# Tuning an antibody Fv against a MarR family regulator

Target, a MarR family transcriptional regulator from Acetobacteraceae (possibly one domain of it): MRDGRRDLSARQLGVLTTLALQPELNTIRSLAVHLRVSKPAITRAVDRLEAEGLAKRRPDPKDRRSVCVGISPAGSSYLDDIEVGLLKSTMAEA

Starting Fv: VH: EVQLQQSGAELVKPGASVKLSCTASGFTLTYYFIHWVKQRPEQGLEWIGRIQPAYGKTKYDPKFQGKATITADTSSNSAYLQLSSLTSEDTAVYYCSRARTKSKPDYWGQGTLVTVSA VL: DIQMTQSPSSLSASLGGKVTITCKASQDIEEWLAWYQHKPGKGPRLLIHYASKLHPGIPSRFSGSGSGRDYSFSISNLEPEDIATYYCLQSFGGFTFGGGTKLEIK

Folding the sequences together gives this model.
């Protein structure tokens, strides 16, 4: 059981991971293209991540009608905790 | 255990180039960002740039554009920093470090001293 | 570019005591701040990340706090091994290190 926080859906985790590992893919459009899902589906995933404090929207400096999405320190910590848990599980099984 | 082993000290002449290496053990280079950092005794730590080996993507601090070239070789699990057109201002210790994301370097190499002397 | 102002540049303290080091950013960095220990001949050692999260394996006598532009780092129960230079690092936009704080123990 994780630290009491509800598990993310596969789509939500995919968005969070993309923001962490490919931070240039930081718009709803670019995330939608990368993950091969609709822009509304990405918007809903980002809404949930932001509600959980794992990601944050900011205005796009080049286009005020657009937003950029970034991972938060809490989101980065969430991914760190998953990685540590997987390493411990793998080492215990070996 | 996680380790970053850096190449040995270099004594080089002004105008030359040098290529420093940083070899990872205990982790796979392609799952991380590799950062390079410069330290002159009086200037503290300065970020040079990074590479994301999985995608071959680099980013540099503007002060090091044209000076530094960062590469990686996934087959040897190593990253490299090449410094060109060396001057006395390039005399420093150079560190590599890894980060799971583009931020938060968590492990660092021991540093490589580069001395540029006429 | 984000500037990081670290204070003090040096300090001296007694064994078993407590010290506090601060870093002030030129803009809100949203807790994208880390603290490093650096000893001559070795690479920097990560102590605190995300402003306040203790890195695994680091003793709890190290702590960090802060938000927005203002961040603090403290070492309690000072030990001889704590003689080092300490740096903050912002990673909100690019990387900027603070100027460092040399710690001596008398």
């Amino acid at each position: 059981m994780r630290d009491g926080r509800r598990d993310l859906s596969a789509r939500q985790l995919g968005v969070l991971t993309t923001l962490a590992l490919q931070p240039e893919l930081n718009t709803i459009r670019s995330l939608a293209v990368h993950l091969r899902v609709s822009k509304p589906a990405i918007t809903r995933a980002v809404d949930r991540l932001e509600a959980e404090g794992l990601a944050k929207r900011r205005p796009d400096p080049k286009d005020r009608r657009s937003v950029c999405v970034g991972i938060s320190p809490a989101g980065s910590s969430y991914l760190d905790d998953i990685e540590v848990g997987l390493l411990k599980s793998t080492m215990a099984e070996a | 255990e996680v380790q970053l082993q850096q190449s040995g000290a270099e004594l080089v002449k002004p105008g030359a180039s040098v290529k420093l290496s940083c070899t990872a053990s205990g982790f796979t280079l392609t799952y991380y960002f590799i950062h390079w950092v410069k330290q002159r005794p009086e200037q503290g730590l300065e970020w040079i740039g990074r590479i994301q080996p999985a995608y071959g993507k680099t980013k540099y601090d503007p002060k090091f554009q044209g000076k530094a070239t960062i590469t990686a070789d996934t087959s040897s699990n190593s990253a490299y920093l090449q410094l060109s057109s060396l001057t006395s201002e390039d005399t420093a210790v150079y560190y590599c470090s890894r980060a799971r994301t583009k931020s938060k370097p968590d492990y660092w190499g021991q540093g490589t001293l580069v001395t540029v002397s006429a | 570019d984000i500037q990081m102002t670290q204070s003090p540049s040096s300090l001296s303290a007694s064994l078993g005591g407590k010290v506090t080091i601060t870093c002030k950013a030129s803009q809100d960095i949203e807790e994208w701040l880390a603290w490093y220990q650096h000893k001559p001949g070795k690479g920097p050692r990560l102590l605190i990340h995300y402003a306040s999260k203790l890195h695994p394996g680091i003793p709890s006598r190290f702590s960090g706090s802060g938000s927005g532009r203002d961040y603090s780092f403290s070492i309690s129960n000072l030990e001889p091994e704590d003689i080092a230079t300490y740096y903050c690092l912002q990673s909100f936009g690019g990387f900027t290190f603070g100027g460092g704080t040399k710690l001596e123990i008398k």

The site spans helices, strands and loops. On the target, an acidic stretch (D80, D81, E83) adjoins a patch of small side chains (P73, S76, S77), while a loop carrying Q22, P23 and E24 faces the heavy chain and the basic K56 and R58 face the light chain.

All structures and binding effects here are computed estimates that still await experimental testing. Numbering runs sequentially along each chain, and each mutant is built on and compared with the current lead, initially the starting Fv.

## Heavy T101->K/K102->Q

This CDR-H3 pair is predicted to boost binding. Heavy T101 only grazes target A20 and S76, whereas lysine lays its long stem against them and forms a salt bridge with target D80. Heavy Q102 rests on target P23, as K102 did. The added reach and charge at heavy 101 plausibly explain the gain, though neither mutation is tested alone. Both enter the current lead.

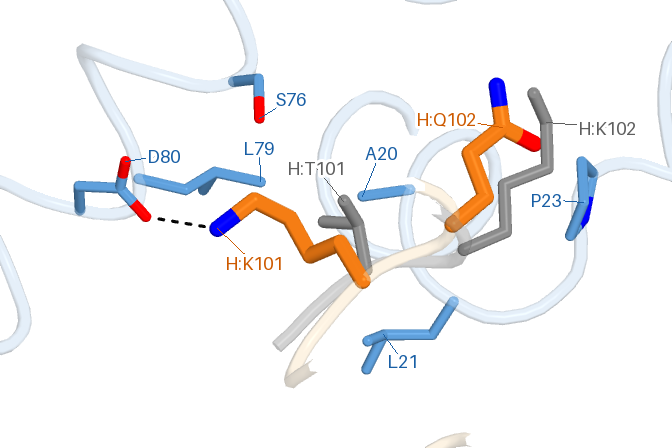
Heavy T101->K/K102->Q near target A20, P23, S76 and D80, with old side chains gray, new ones orange and target residues blue. Dashes in these pictures mark polar contacts in a single prediction; the text counts only contacts that most of the models share.

## Heavy F33->N/Y55->F/K104->T

The model says this mutant greatly weakens the interface. Heavy N33 gives up a faint touch on target A20 and L21. Heavy F55 still packs against target Q22 but lacks the hydroxyl that hydrogen-bonds to it in the lead. Heavy T104, short and neutral, loses the salt bridge to target D80. Heavy R100 picks up that acid, apparently without making up for the losses.

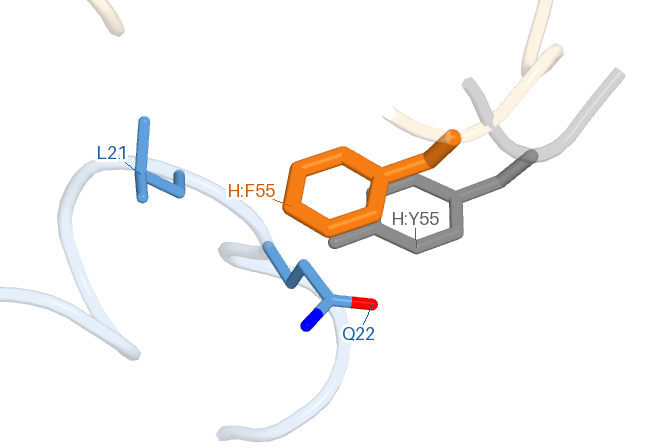
Heavy Y55->F beside target L21 and Q22.

## Heavy F33->Q and light E30->D/Y50->S

Against the current lead, this mutant is computed to be far worse. The model cannot place it reliably, so only the old contacts offer clues. Light E30 pairs with target K56 and R58, and aspartate has less reach. Light Y50, in CDR-L2, covers target P73, S76 and S77 and hydrogen-bonds to S76 and D80, a span too wide for serine. Removing the heavy F33 ring may also contribute.

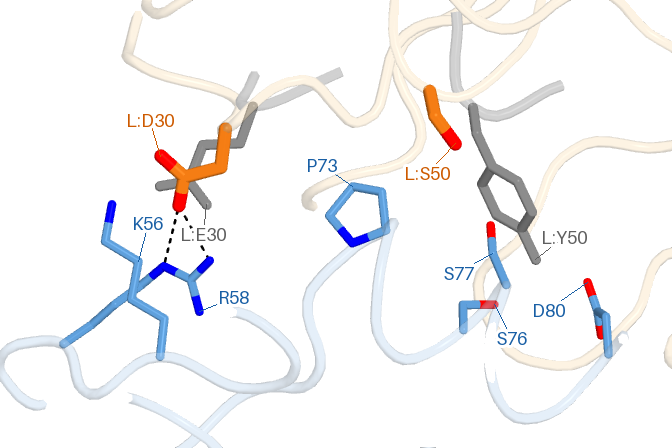
Light E30->D/Y50->S with target K56, R58, P73, S76, S77 and D80.

## Heavy P105->L and light I29->V/E31->G

In the modelled complex, this variant binds more favorably than the current lead. Direct contacts do not explain why: heavy 105 and light 29 make no lasting contact with the target, and light 31 only brushes target P73 before and after. Altered shape or flexibility in CDR-H3 and CDR-L1 is one possibility.

All three mutations carry forward. In the updated lead, heavy F33 packs against target P23 and heavy R50 pairs with target E24.

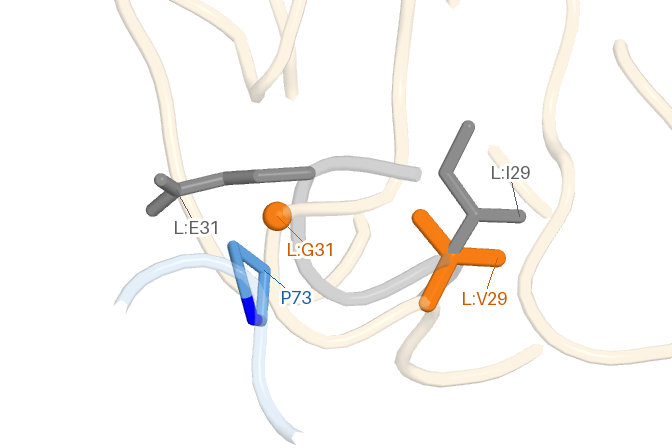
Light I29->V/E31->G near target P73.

## Heavy T30->A/F33->Y and light Y50->W

These mutations appear to compromise predicted binding severely. Light W50 still covers target P73, S76 and S77 but loses the hydrogen bonds to S76 and D80, suggesting that an aromatic ring alone is insufficient. Heavy Y33 trades packing on target P23 for a hydrogen bond to the target L21 backbone. Heavy 30 stays out of contact. New CDR-H3 contacts with target L79 and E83 appear, while the heavy R50 salt bridge and heavy Y55 packing disappear.

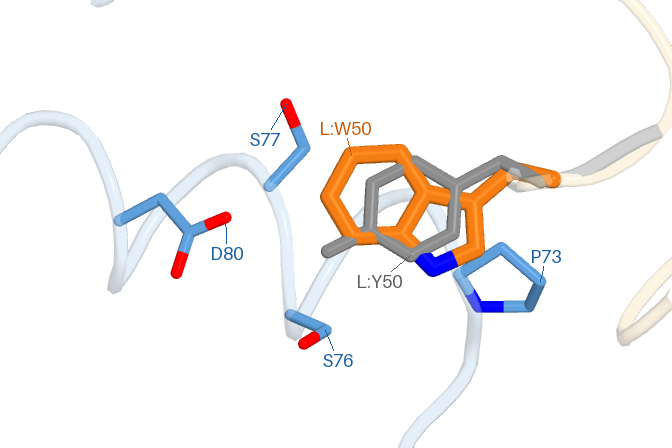
Light Y50->W against target P73, S76, S77 and D80.

## Heavy F33->Y/K101->L and light F92->Y

The model reports a much weaker interface. Heavy L101 packs against target L21, S76 and L79 but has no charge to offer target D80. Heavy Y33 again leaves target P23 for the L21 backbone, and heavy R50 releases target E24. Light Y92, in CDR-L3, adds a hydrogen bond to its packing on target R58. The new hydrogen bonds seem a poor exchange for the lost charge pairing.

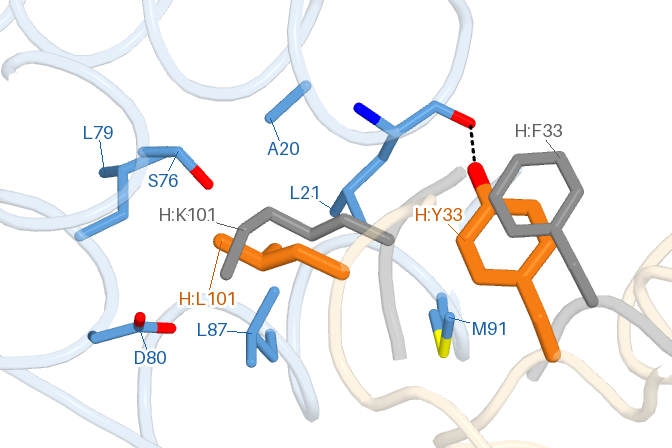
Heavy K101->L/F33->Y with target A20, L21, S76, L79 and D80.

## Heavy Y31->W/Y55->G

This mutant is predicted to fall behind the current lead. Glycine removes the CDR-H2 ring that rests on target Q22, a likely cost, while neither residue at heavy 31 engages the target. At target E24, heavy K57 gains packing but heavy R50 loses its salt bridge.

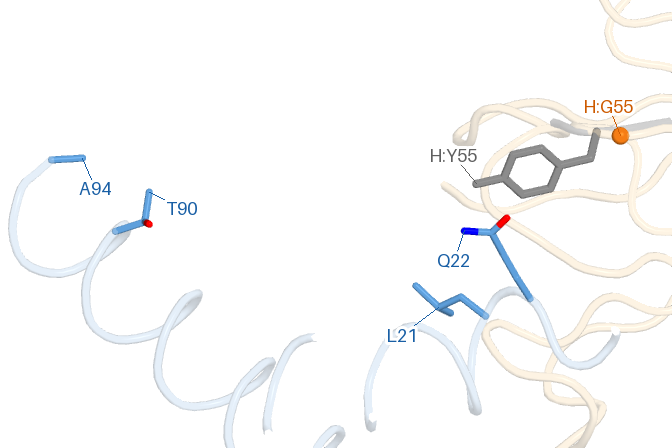
Heavy Y55->G near target L21 and Q22.

## Heavy K104->H and light Y50->V

Modelled with the target, this variant binds less favorably than the current lead. Heavy H104, shorter than lysine and mostly uncharged, drops the salt bridge to target D80. Light V50 reaches only target P73, so D80 also loses its tyrosine partner. The heavy R50 salt bridge goes too. The contacts do not explain why the penalty is milder than in the earlier light Y50 mutants.

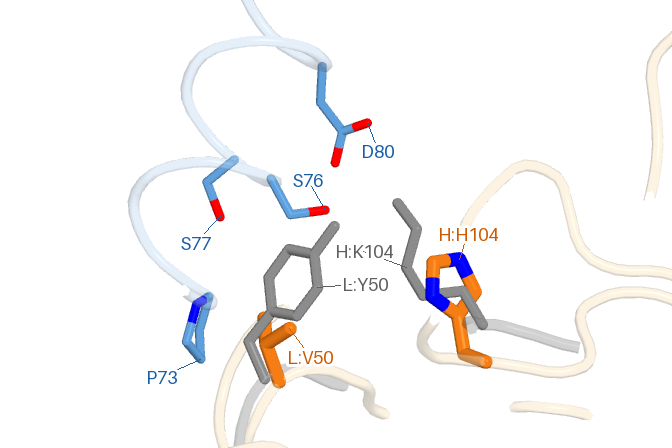
Light Y50->V and heavy K104->H with target P73, S76, S77 and D80.

## Heavy F33->L and light Y50->N

Predicted binding drops sharply with this pair. Light N50 hydrogen-bonds to target S77 and the P73 backbone, but keeps packing only on P73 and misses D80. Heavy L33, although hydrophobic, does not hold target P23, and heavy R50 loses target E24. Shape and reach seem to matter as well as chemical class.

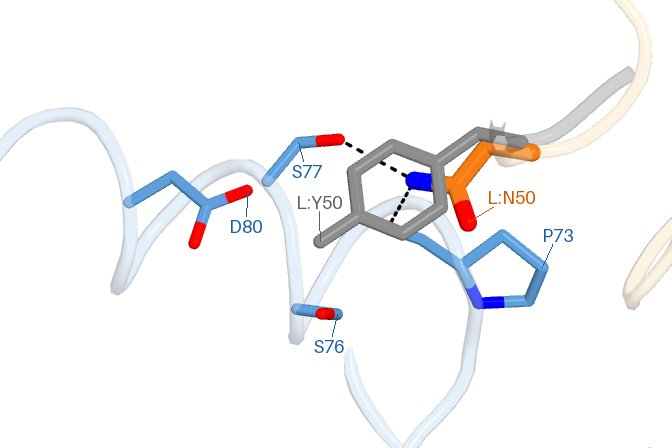
Light Y50->N beside target P73, S76, S77 and D80.

## Heavy F33->E/R50->H

The model says these mutations greatly weaken the interface. Heavy E33 loses target P23, and heavy H50 loses the salt bridge to target E24. Adding an acid and removing a positive charge is probably unfavorable near that acidic loop residue. The Fv shifts, breaking the heavy Q52 hydrogen bond to the target L21 backbone and the heavy Y55 packing on target Q22.

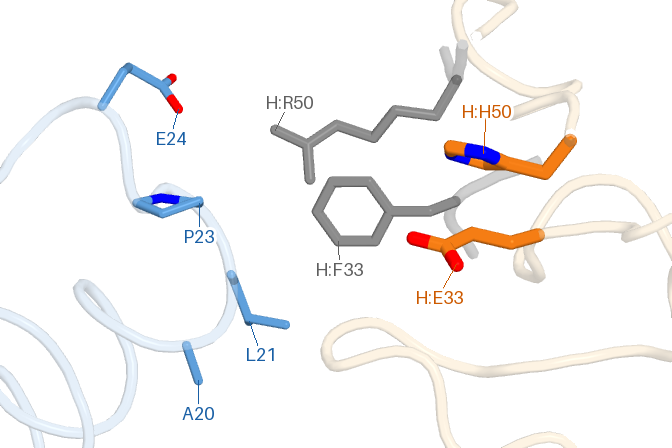
Heavy F33->E/R50->H near target A20, L21, P23 and E24.

## Heavy Y31->R and light F92->W

Relative to the current lead, the computed result is worse. Heavy 31 remains out of contact, light W92 packs against target R58 as phenylalanine does, and light W32 even gains a hydrogen bond to the target I71 backbone. These contacts leave the decline unexplained.

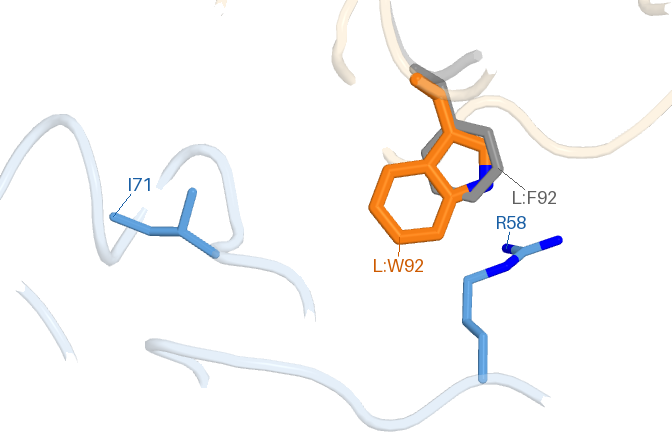
Light F92->W with target R58 and I71.

## Heavy Y55->L and light E30->R

In the model, this variant binds far less favorably than the current lead, and no dependable pose emerges. Light E30, in CDR-L1, complements target K56 and R58, so reversing its charge probably turns attraction into repulsion. Replacing the heavy Y55 ring that rests on target Q22 may add to the cost.

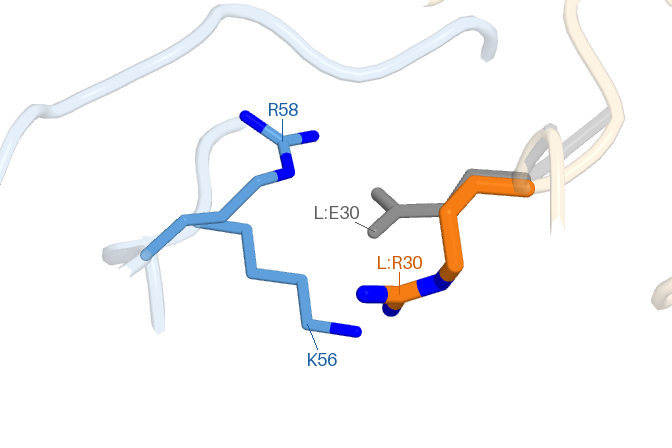
Light E30->R near target K56 and R58, with the variant laid onto the earlier design's pose.

## Heavy K101->L and light W32->Y/F92->Y

This combination appears to compromise predicted binding severely, and its placement is uncertain. In the lead, light W32 spreads across target I71, S72, P73 and S76, a surface that tyrosine may cover less fully. Leucine removes the heavy K101 charge facing target D80, and light Y92 alters the ring on target R58. Their separate effects cannot be resolved.

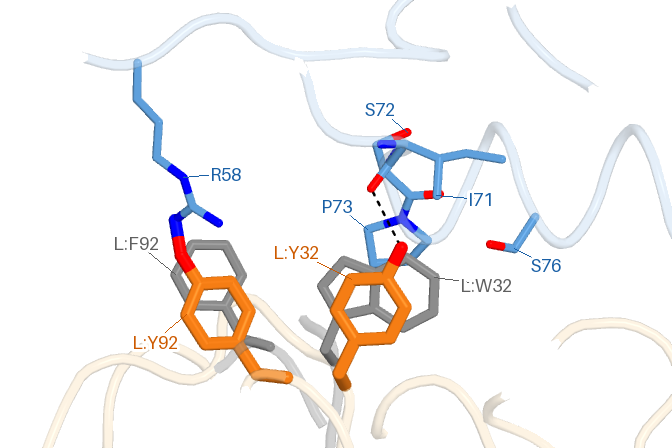
Light W32->Y/F92->Y with target R58, I71, S72, P73 and S76.

## Heavy T30->V and light Y50->H

The model finds a much weaker interface. Light H50 hydrogen-bonds to target S76, S77 and the P73 backbone, yet loses the bond to D80 and the packing on S77. Because heavy 30 contacts nothing on the target either way, the tyrosine replacement is the likelier cause. Hydrogen bonds to nearby residues do not seem to substitute for its longer reach.

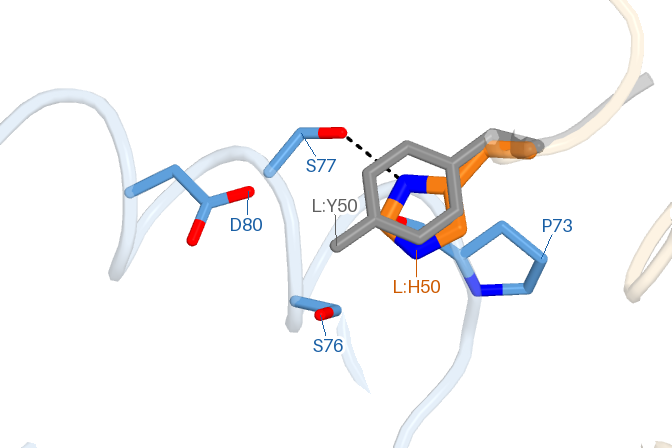
Light Y50->H against target P73, S76, S77 and D80.

## Heavy Y32->Q/Q102->W

This mutant is computed to be far worse than the current lead. Heavy W102 gives up glutamine's packing on target P23 and merely skims target A20 and I71, and the Fv changes position. The bulky ring may fit poorly here, although heavy Q32, which makes no target contact, could also disturb CDR-H1.

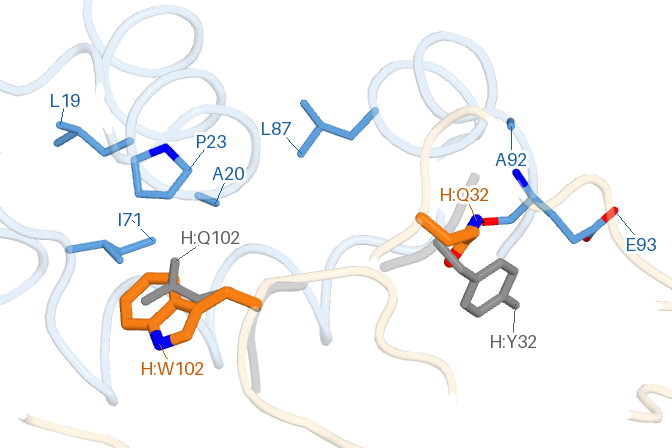
Heavy Q102->W/Y32->Q with target A20, P23 and I71.

## Light Y50->W/K53->N

In the modelled complex, this variant binds much less favorably than the current lead. Light W50 again retains packing without the hydrogen bonds to target S76 and D80. Light N53 loses lysine's hydrogen bond to target S77 and removes a positive charge near the acidic stretch. Heavy K101 gains packing on target L79, but heavy R50 loses target E24.

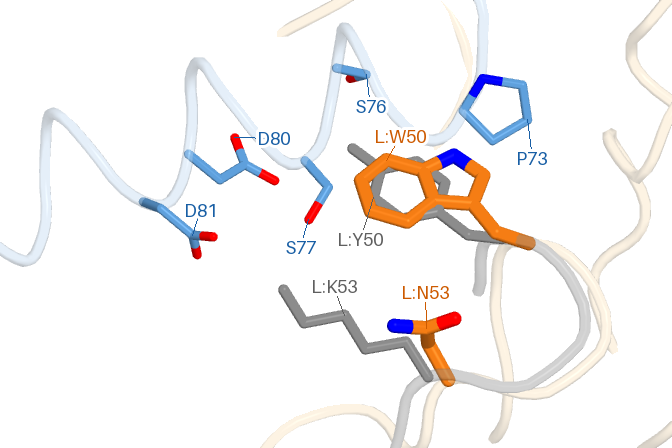
Light Y50->W/K53->N with target P73, S76, S77, D80 and D81.

## Heavy K59->R and light Y50->L

Predicted binding falls steeply. Heavy R59 turns a glancing contact with target E24 into a salt bridge. Light L50, however, keeps only packing on target P73 and S77, and heavy K104 lets go of target D80. The gain at the loop apparently cannot offset the losses along the helix.

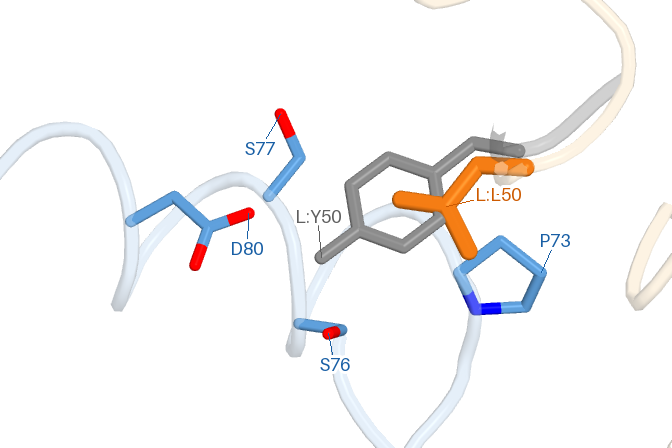
Light Y50->L beside target P73, S76, S77 and D80.

## Heavy Y32->W/R50->K

The model says this pair weakens the interface. Heavy K50 keeps the positive charge but loses the salt bridge to target E24, suggesting that arginine's reach and broad charged tip matter. Heavy 32 stays off the target, though an indirect effect remains possible.

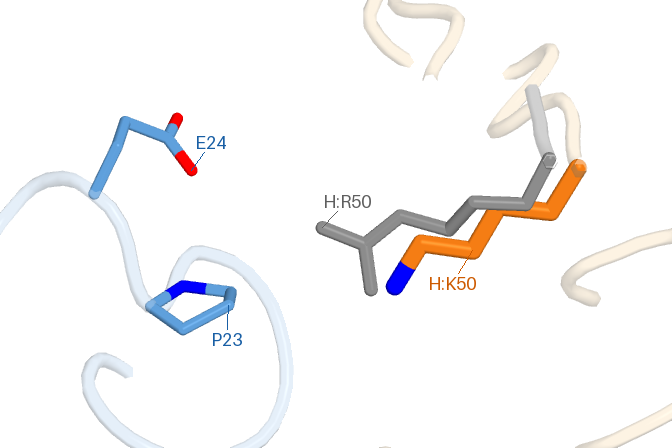
Heavy R50->K near target P23 and E24.

## The resulting design

The best design overall carries heavy T101->K/K102->Q/P105->L and light I29->V/E31->G. It is predicted to bind far better than the starting Fv, with a confidently modelled interface.

Final Fv: VH: EVQLQQSGAELVKPGASVKLSCTASGFTLTYYFIHWVKQRPEQGLEWIGRIQPAYGKTKYDPKFQGKATITADTSSNSAYLQLSSLTSEDTAVYYCSRARKQSKLDYWGQGTLVTVSA VL: DIQMTQSPSSLSASLGGKVTITCKASQDVEGWLAWYQHKPGKGPRLLIHYASKLHPGIPSRFSGSGSGRDYSFSISNLEPEDIATYYCLQSFGGFTFGGGTKLEIK

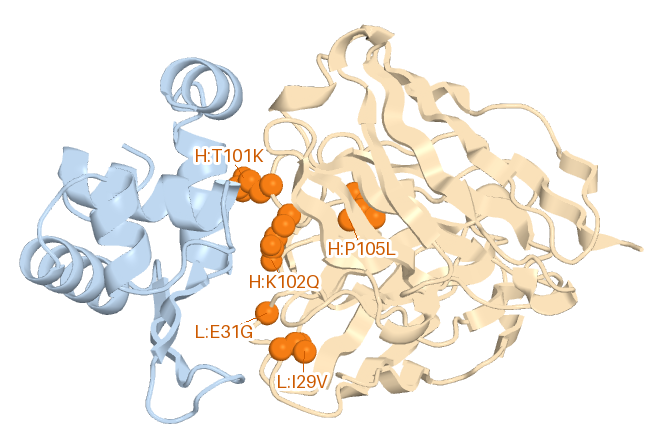
The whole final complex, with the target pale blue, the binder pale orange and side chains that differ from the start as orange spheres.

## What this target wants from a binder

Mutations always come in groups here, so preferences at single positions are inferences.

The predictions favor long, complementary charged side chains: lysines at heavy 101 and 104 for target D80, arginine at heavy 50 for target E24, and glutamate at light 30 for target K56 and R58.

They also favor specific rings. Light Y50 combines packing on target P73, S76 and S77 with a hydrogen bond to D80 that no tested replacement reproduces. Light W32 covers the adjoining surface, light F92 rests on target R58, heavy F33 on target P23 and heavy Y55 on target Q22. Polar side chains complete the fit, with heavy Q52 at the target L21 backbone, heavy Q102 at target P23 and light K53 at target S77.

The predictions argue against replacing light Y50 or heavy F33, even with another aromatic, against shortening, neutralizing or reversing the paired charges, and against a bulky ring at heavy 102. A new hydrogen bond or salt bridge is not expected to help much if established contacts are lost in the exchange.